The starting design is a 71-residue minibinder that lays a strand and a helix against its target, a bacterial Gfo/Idh/MocA-like oxidoreductase N-terminal domain-containing protein.

Target: MKAPLKFGVVGCETVSLRGLIPHLAQDDIADRVQLTALCDPISDRVEHAAHEYGVPHAFSSFDDFLERGDVDAITIASPIGLHFEQGMKALNAGKHVHFNKTMSVTT

Starting binder: SAEVEVEVEGNIVTIIVRDGGEEIIIIFPYKEPPSSDEVREILEIIVEALGYEFITEEMIDEIMRRFERAR

Here is the predicted structure of the unmutated complex.
């Protein structure tokens, strides 16, 4: 692989912060994967996550994240009600998109 | 056992993997028709990057077979 695939994560809640983000930031995959940008509507949350894991870019605006995040692929871990809108915007920007949707029983 | 779905609409490749209570959706919005080697390479990187242990090489092979049939 020539250059690492640049990843961004949308949603920096507890599950992302404790699982997804630390995994993407691991040194043992850094030759293939670089975590370059995080996005979360709560500015303090995304800034702390970026600082903790050495992520170069933190955004509170999803549109700014897409424009300036310098990413090739995006994991959308925001609330499910935002997945379609955020996914469509990311695809229109030419980014690979990933969702992890844990099946939940809704009443 | 895991279920695999692959859809190709124009140049957009959609991959869905379901296993137990997990559903994983990966979408590649290619501008031009991708080669099988290109799709496999990026898929393997994403699976490794996200740490999906249940997505085995055998499942990646099945995804690629379905991609070939769908395009």
């Amino acid at each position: 692989m020539k250059a690492p695939l640049k990843f961004g994560v949308v949603g920096c809640e507890t599950v992302s912060l404790r699982g997804l983000i630390p995994h993407l930031a691991q040194d043992d995959i850094a030759d293939r994967v670089q975590l370059t940008a995080l996005c979360d509507p709560i500015s303090d949350r995304v800034e702390h996550a970026a600082h903790e894991y050495g992520v170069p870019h933190a955004f509170s605006s999803f549109d700014d994240f897409l424009e300036r995040g310098d990413v090739d692929a995006i994991t959308i871990a925001s609330p499910i009600g935002l997945h379609f809108e955020q996914g469509m915007k990311a695809l229109n920007a030419g980014k690979h998109v990933h969702f992890n949707k844990t099946m939940s029983v809704t009443t | 056992s895991a279920e695999v779905e692959v859809e190709v609409e124009g140049n957009i490749v959609t991959i869905i993997v379901r296993d137990g209570g997990e559903e994983i959706i990966i979408i590649f919005p290619y501008k031009e028709p991708p080669s099988s080697d290109e799709v496999r390479e990026i898929l393997e990187i994403i699976v490794e990057a996200l740490g999906y242990e249940f997505i085995t090489e055998e499942m990646i092979d099945e995804i690629m077979r379905r991609f070939e049939r769908a395009r």

The binder's third strand pairs with the target's backbone at V97, F99 and K101. Its first helix rests on target L5, F7 and V33 and reaches H23 and R32. All structures and binding changes here come from a computer model's assessment of predicted interfaces, not from measurement. Mutations are always in the binder, and the baseline is the best design so far.

## Variant 1

Q: Does G21N/I27L/F28M hurt binding?

A: No, it is predicted to help, and becomes the baseline. On the pairing strand, L27 keeps the backbone hydrogen bond to target V97 and the packing on L91, and adds F99. M28 lies on target H96, as phenylalanine did, while loop residue N21 loses a backbone bond to target M103. Wider hydrophobic contact may explain the gain, but no mutation can be credited alone.

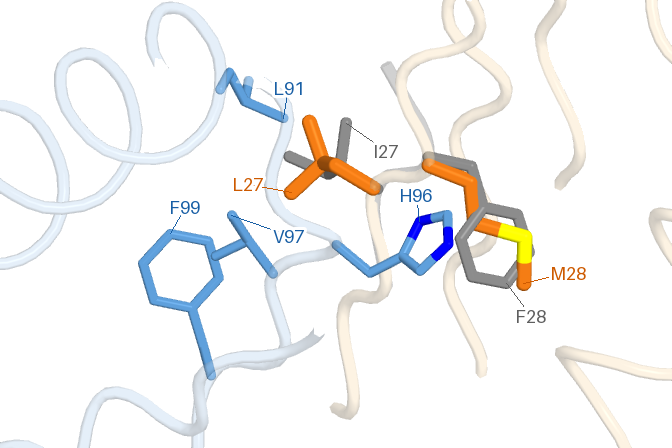
I27L and F28M beside target L91, H96, V97 and F99, with old side chains gray, new ones orange and target residues blue. Each close-up shows one of several predicted models, with close polar atoms joined by dashes; the text follows the consensus of the predictions, so the two can differ.

## Variant 2

Q: Which way does I25M/L27D/A49W shift affinity?

A: Downward; predicted affinity drops sharply. M25 preserves the contacts with target F99, but D27 loses that ring and brings a charge against nonpolar L91. On the helix, W49 trades target F7 and a backbone bond to H23 for L24 and I29. Either the charge or the bulk could be costly.

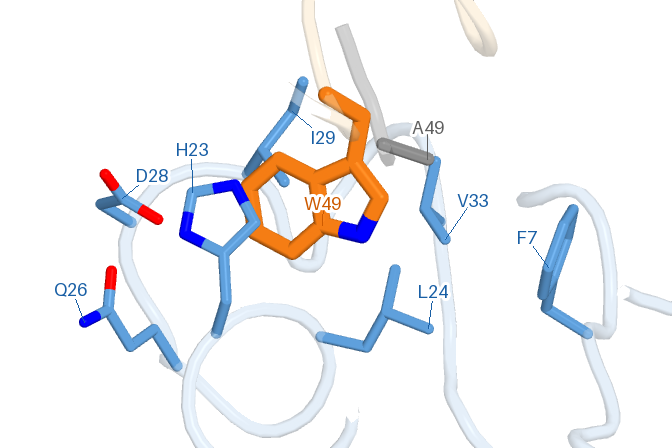
A49W among target F7, H23, L24, I29 and V33.

## Variant 3

Q: Does R18K/I26L/Y30R show enhanced affinity over the baseline?

A: No, predicted affinity is greatly diminished. Position 18 has no stable target contact either way, and position 26 only grazes target V97 and H98. The clearest change is in the loop after the pairing strand, where R30 gives up tyrosine's packing on target H96. The helix also loses contacts with target F7 and I29.

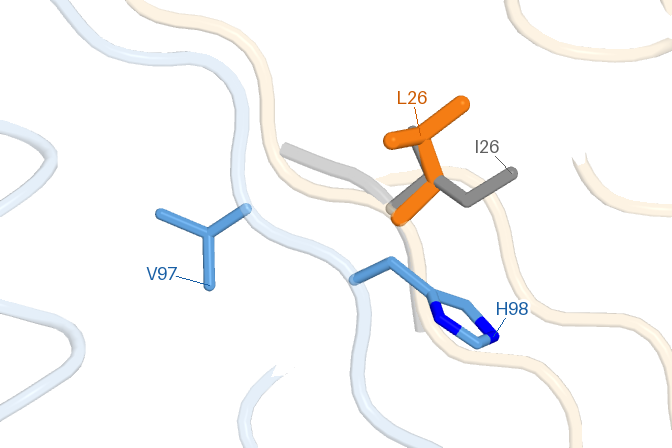
I26L near target V97 and H98.

## Variant 4

Q: Does L27F enhance binding?

A: No, it reduces predicted binding. Phenylalanine keeps leucine's contacts with target L91 and F99 and its backbone bond, and even adds packing on V97. The contacts do not explain the loss; perhaps the rigid ring fits less comfortably.

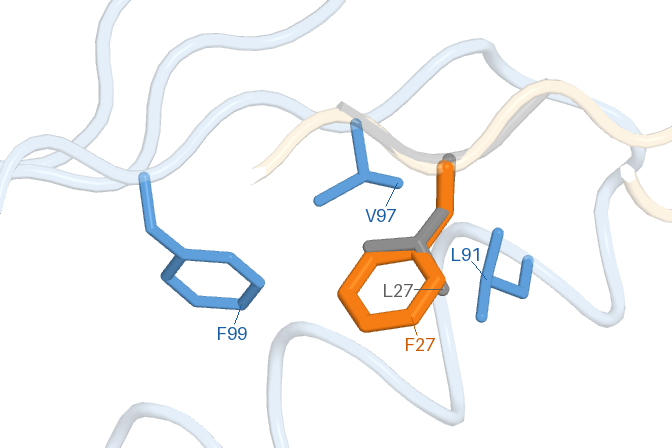
L27F against target L91, V97 and F99.

## Variant 5

Q: Is E48Q/L50Q/G51T expected to be affinity-enhancing or affinity-reducing?

A: It is expected to be neither, so the baseline stays. At the helix's end, Q48 replaces a salt bridge to target R32 with a hydrogen bond, though binder E44 now pairs with that arginine. Q50 adds a hydrogen bond to target H98, and T51 packs on H23 instead of bonding to it. Gains and losses may cancel.

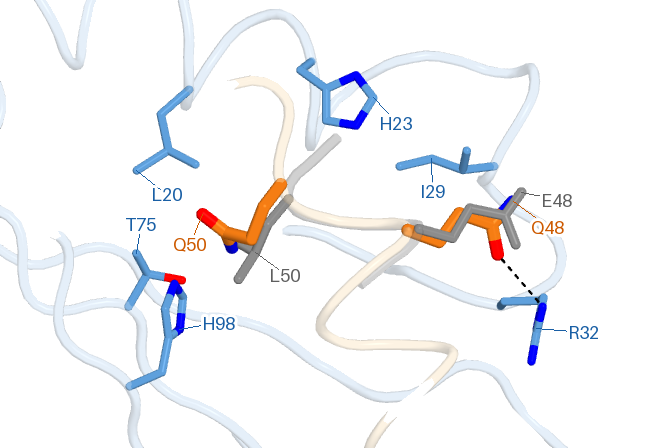
E48Q and L50Q near target H23, I29, R32 and H98.

## Variant 6

Q: Does P29D/Y30L/Y52F hurt binding?

A: Yes, it badly hurts predicted binding. D29 keeps target L91 and G94 but loses proline's packing on K95 and H96. L30 hardly reaches that histidine, and binder M28 slips off it too. F52 lacks the hydroxyl that bonded to target H98. Uncovering H96 is a plausible cause.

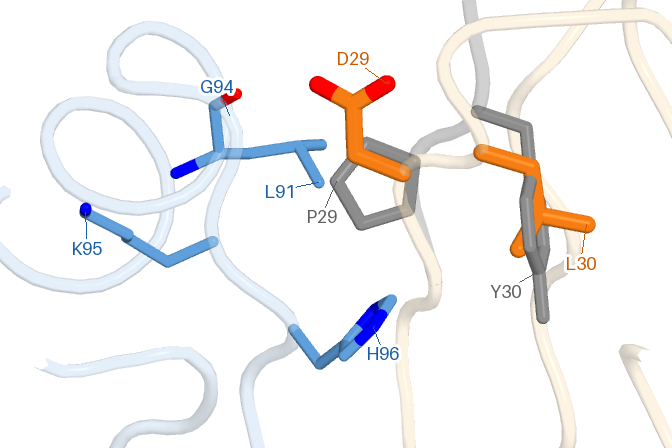
P29D and Y30L by target L91, G94, K95 and H96.

## Variant 7

Q: In which direction does S36N move affinity?

A: Neither; predicted affinity is about unchanged, and the baseline stays. This helix position makes no lasting target contact with either small polar side chain. Binder A49 loses its backbone bond to target H23, at no evident cost.

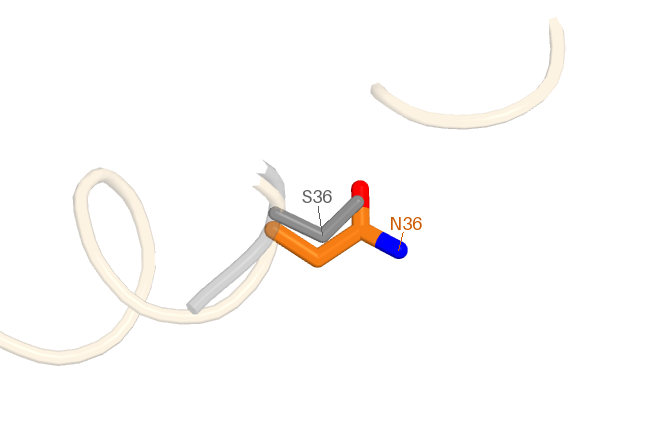
S36N, with no target residue close enough to draw.

## Variant 8

Q: Does E22K/L27F/M28V improve on the baseline's affinity?

A: No, predicted affinity is far lower. Before, E22 brushed target T102, L27 packed on L91 and F99, and M28 on H96. The model cannot place the variant with confidence, so its contacts offer no explanation. L27F was already unfavorable alone.

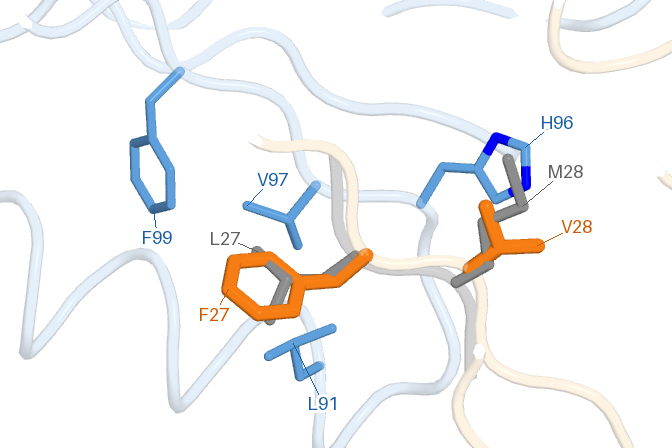
L27F and M28V with target L91, H96, V97 and F99.

## Variant 9

Q: Does R18N/E23L/L27T enhance binding?

A: No, modelled binding weakens. N18 only skims target M103, while L23 packs on it and makes a backbone bond to K101. The shorter, more polar T27 retains target L91 but loses F99, which may outweigh those additions.

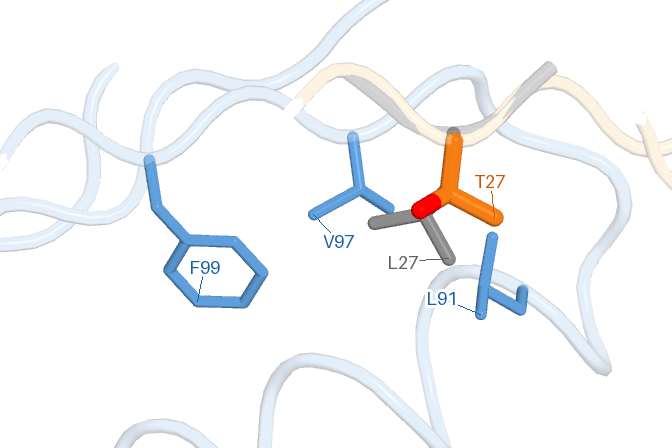
L27T facing target L91, V97 and F99.

## Variant 10

Q: Is A49S expected to raise or lower affinity?

A: It is expected to lower it. Serine keeps the backbone bond to target H23 but loses alanine's packing on F7 and V33, and binder L27 comes off target F99. A hydroxyl probably suits this greasy patch poorly.

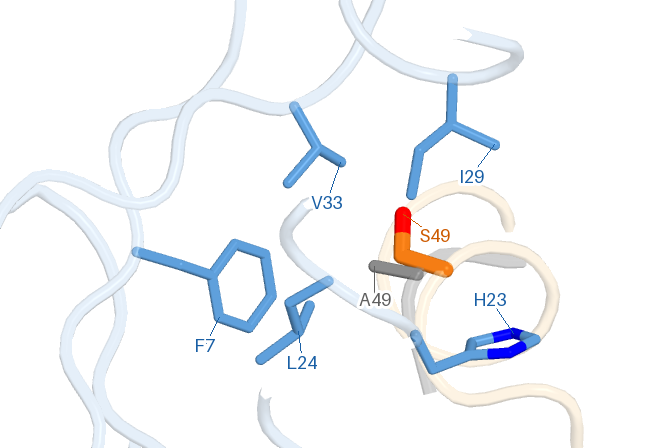
A49S near target F7, H23 and V33.

## Variant 11

Q: Does I26Y hurt binding?

A: Yes, it is predicted to. Isoleucine scarcely touches target V97 and H98, whereas tyrosine packs on H98. That added contact does not account for the decline, though a β-branched residue may support the pairing strand better.

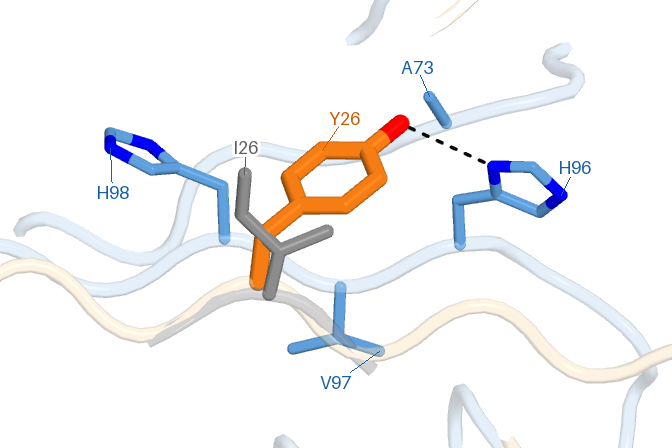
I26Y beside target H96, V97 and H98.

## Variant 12

Q: Which way does L50F shift affinity?

A: Upward; predicted affinity rises, and this becomes the baseline. At the helix's end, leucine packed only on target H98. Phenylalanine keeps that contact and reaches F7, L20, L24 and T75, apparently filling a largely hydrophobic pocket. Binder I42 gains target L5 and I46 gains H98, although A49 loses F7 and V33.

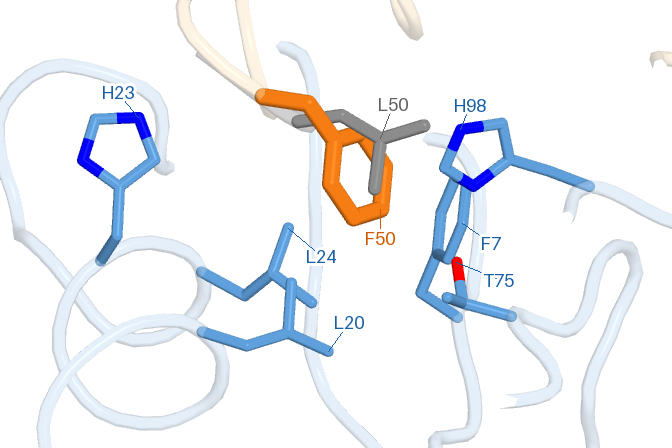
L50F among target F7, L20, L24, T75 and H98.

## Variant 13

Q: Does I25V show enhanced affinity over the baseline?

A: No, predicted affinity is comparable, and the baseline stays. Valine, also β-branched and nonpolar, preserves both the backbone bond and the packing with target F99. Binder L27 loses its own contact with that ring without apparent penalty.

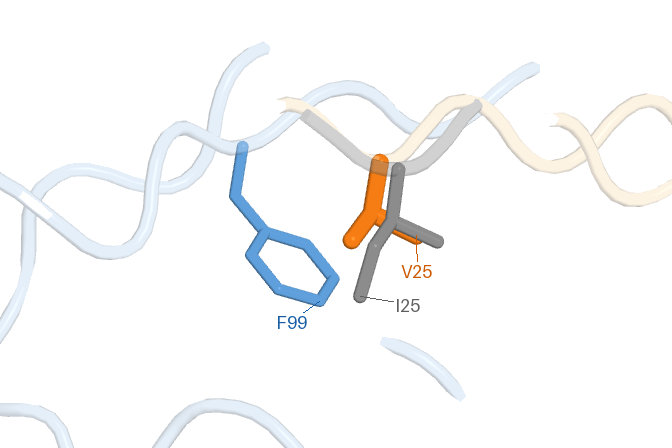
I25V against target F99.

## Variant 14

Q: Does Y30L/I45Y/E48Q enhance binding?

A: No, it reduces computed binding. L30 largely lets go of target H96. Y45 packs on target L5 as isoleucine did, but binder I42 loses that contact. Q48 loses target I29 and exchanges the R32 salt bridge for a hydrogen bond. These losses cannot be weighed separately.

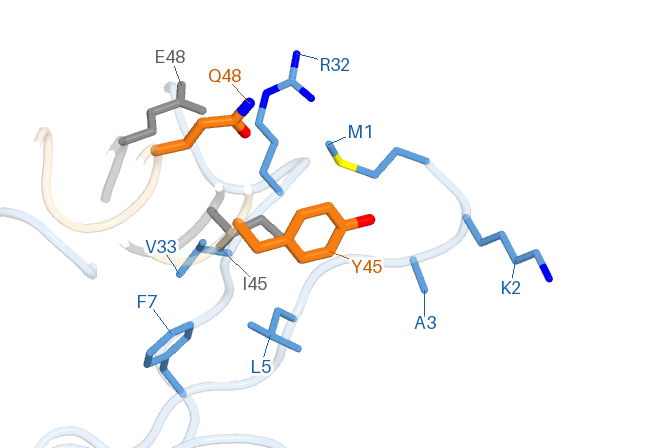
I45Y and E48Q near target L5, F7, R32 and V33.

## Variant 15

Q: Is A49L expected to be affinity-enhancing or affinity-reducing?

A: Neither is expected, so the baseline stays. Alanine here offers only its backbone bond to target H23; leucine adds packing on F7, L20 and L24. However, binder L27 loses packing on target V97 and F99, and binder E48 nears the like-charged target D28, possibly offsetting the gain.

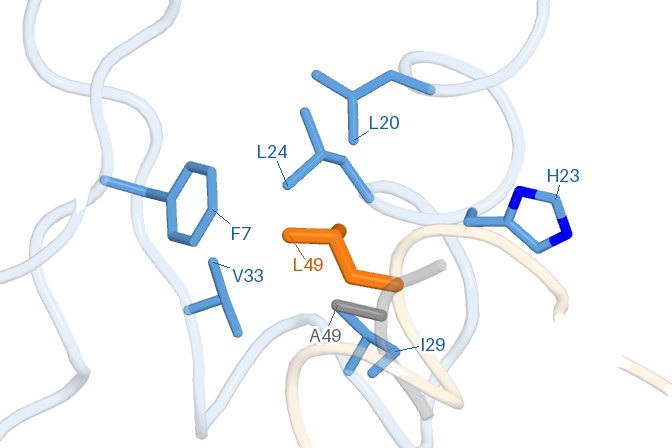
A49L among target F7, L20, H23 and L24.

## Variant 16

Q: Does L27F/E44R/I45F hurt binding?

A: Yes, predicted binding suffers greatly. F27 and F45 touch the same target residues as their predecessors, so the contacts say little. R44 makes no stable contact where glutamate grazed target R32. Charge repulsion there and poorly fitting rings are possible causes.

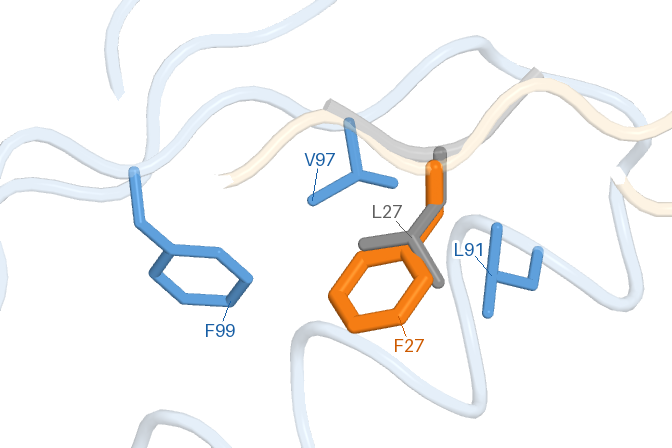
L27F beside target L91, V97 and F99.

## Variant 17

Q: In which direction does Y30E move affinity?

A: Downward; predicted affinity falls steeply. Tyrosine packs on target H96, while glutamate finds no steady partner. This single mutation suggests that the ring matters, consistent with the declines in variants carrying arginine or leucine here.

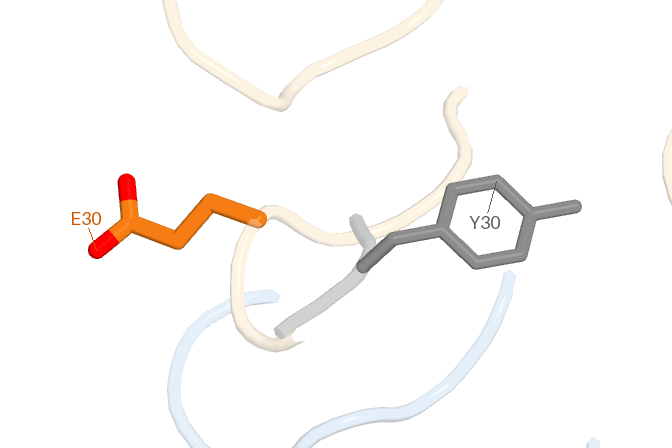
Y30E, with the old binder laid onto the new pose and no target residue close enough to draw.

## Variant 18

Q: Does E41D show enhanced affinity over the baseline?

A: No, predicted affinity is similar, and the baseline stays. On the helix, aspartate keeps the salt bridge to target K2 and adds one to R32. Such pairs may earn little because water competes for the charges.

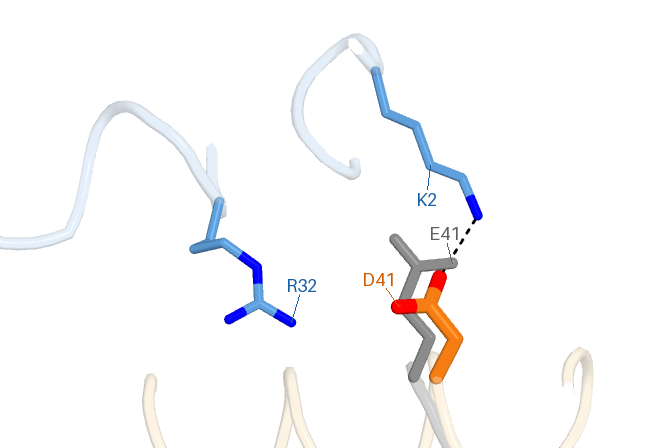
E41D with target K2 and R32.

## Variant 19

Q: Does M28R enhance binding?

A: No, it greatly reduces predicted binding. Arginine still packs on target H96 and adds a hydrogen bond, but binder L27 loses packing on target V97 and F99, and binder I46 loses F7. Accommodating the long, charged side chain may disturb the hydrophobic contacts.

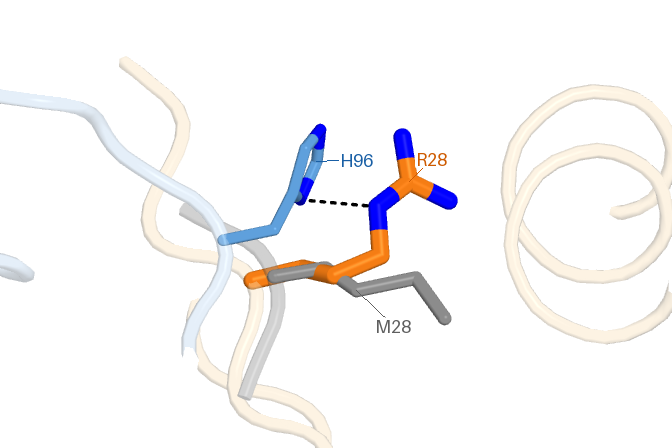
M28R against target H96.

## What the target wants

The best design is variant 12, which carries G21N/I27L/F28M/L50F. It has a confidently modelled interface and is predicted to bind far better than the start.

Final binder: SAEVEVEVEGNIVTIIVRDGNEEIIILMPYKEPPSSDEVREILEIIVEAFGYEFITEEMIDEIMRRFERAR

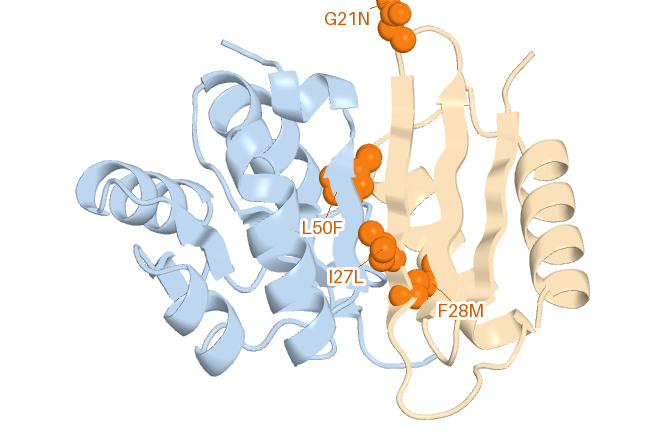
The final complex, with the target pale blue, the binder pale orange and side chains that differ from the start as orange spheres.

The predictions favor a strand paired with target V97, F99 and K101, carrying isoleucine or valine at binder position 25, isoleucine at 26 and leucine at 27. Binder M28, P29 and Y30 cover target H96, and the best design keeps all three. On the helix, the predictions favor phenylalanine at 50, in the pocket of target F7, L20, L24, T75 and H98, with alanine or leucine at 49. Either acid serves at 41, opposite target K2.

They disfavor arginine at binder position 28, glutamate at 30, serine at 49, tyrosine at 26 and phenylalanine at 27. Extra contacts alone do not reliably improve predicted affinity: side chains seem to pay when they fill available space and leave the strand's packing intact.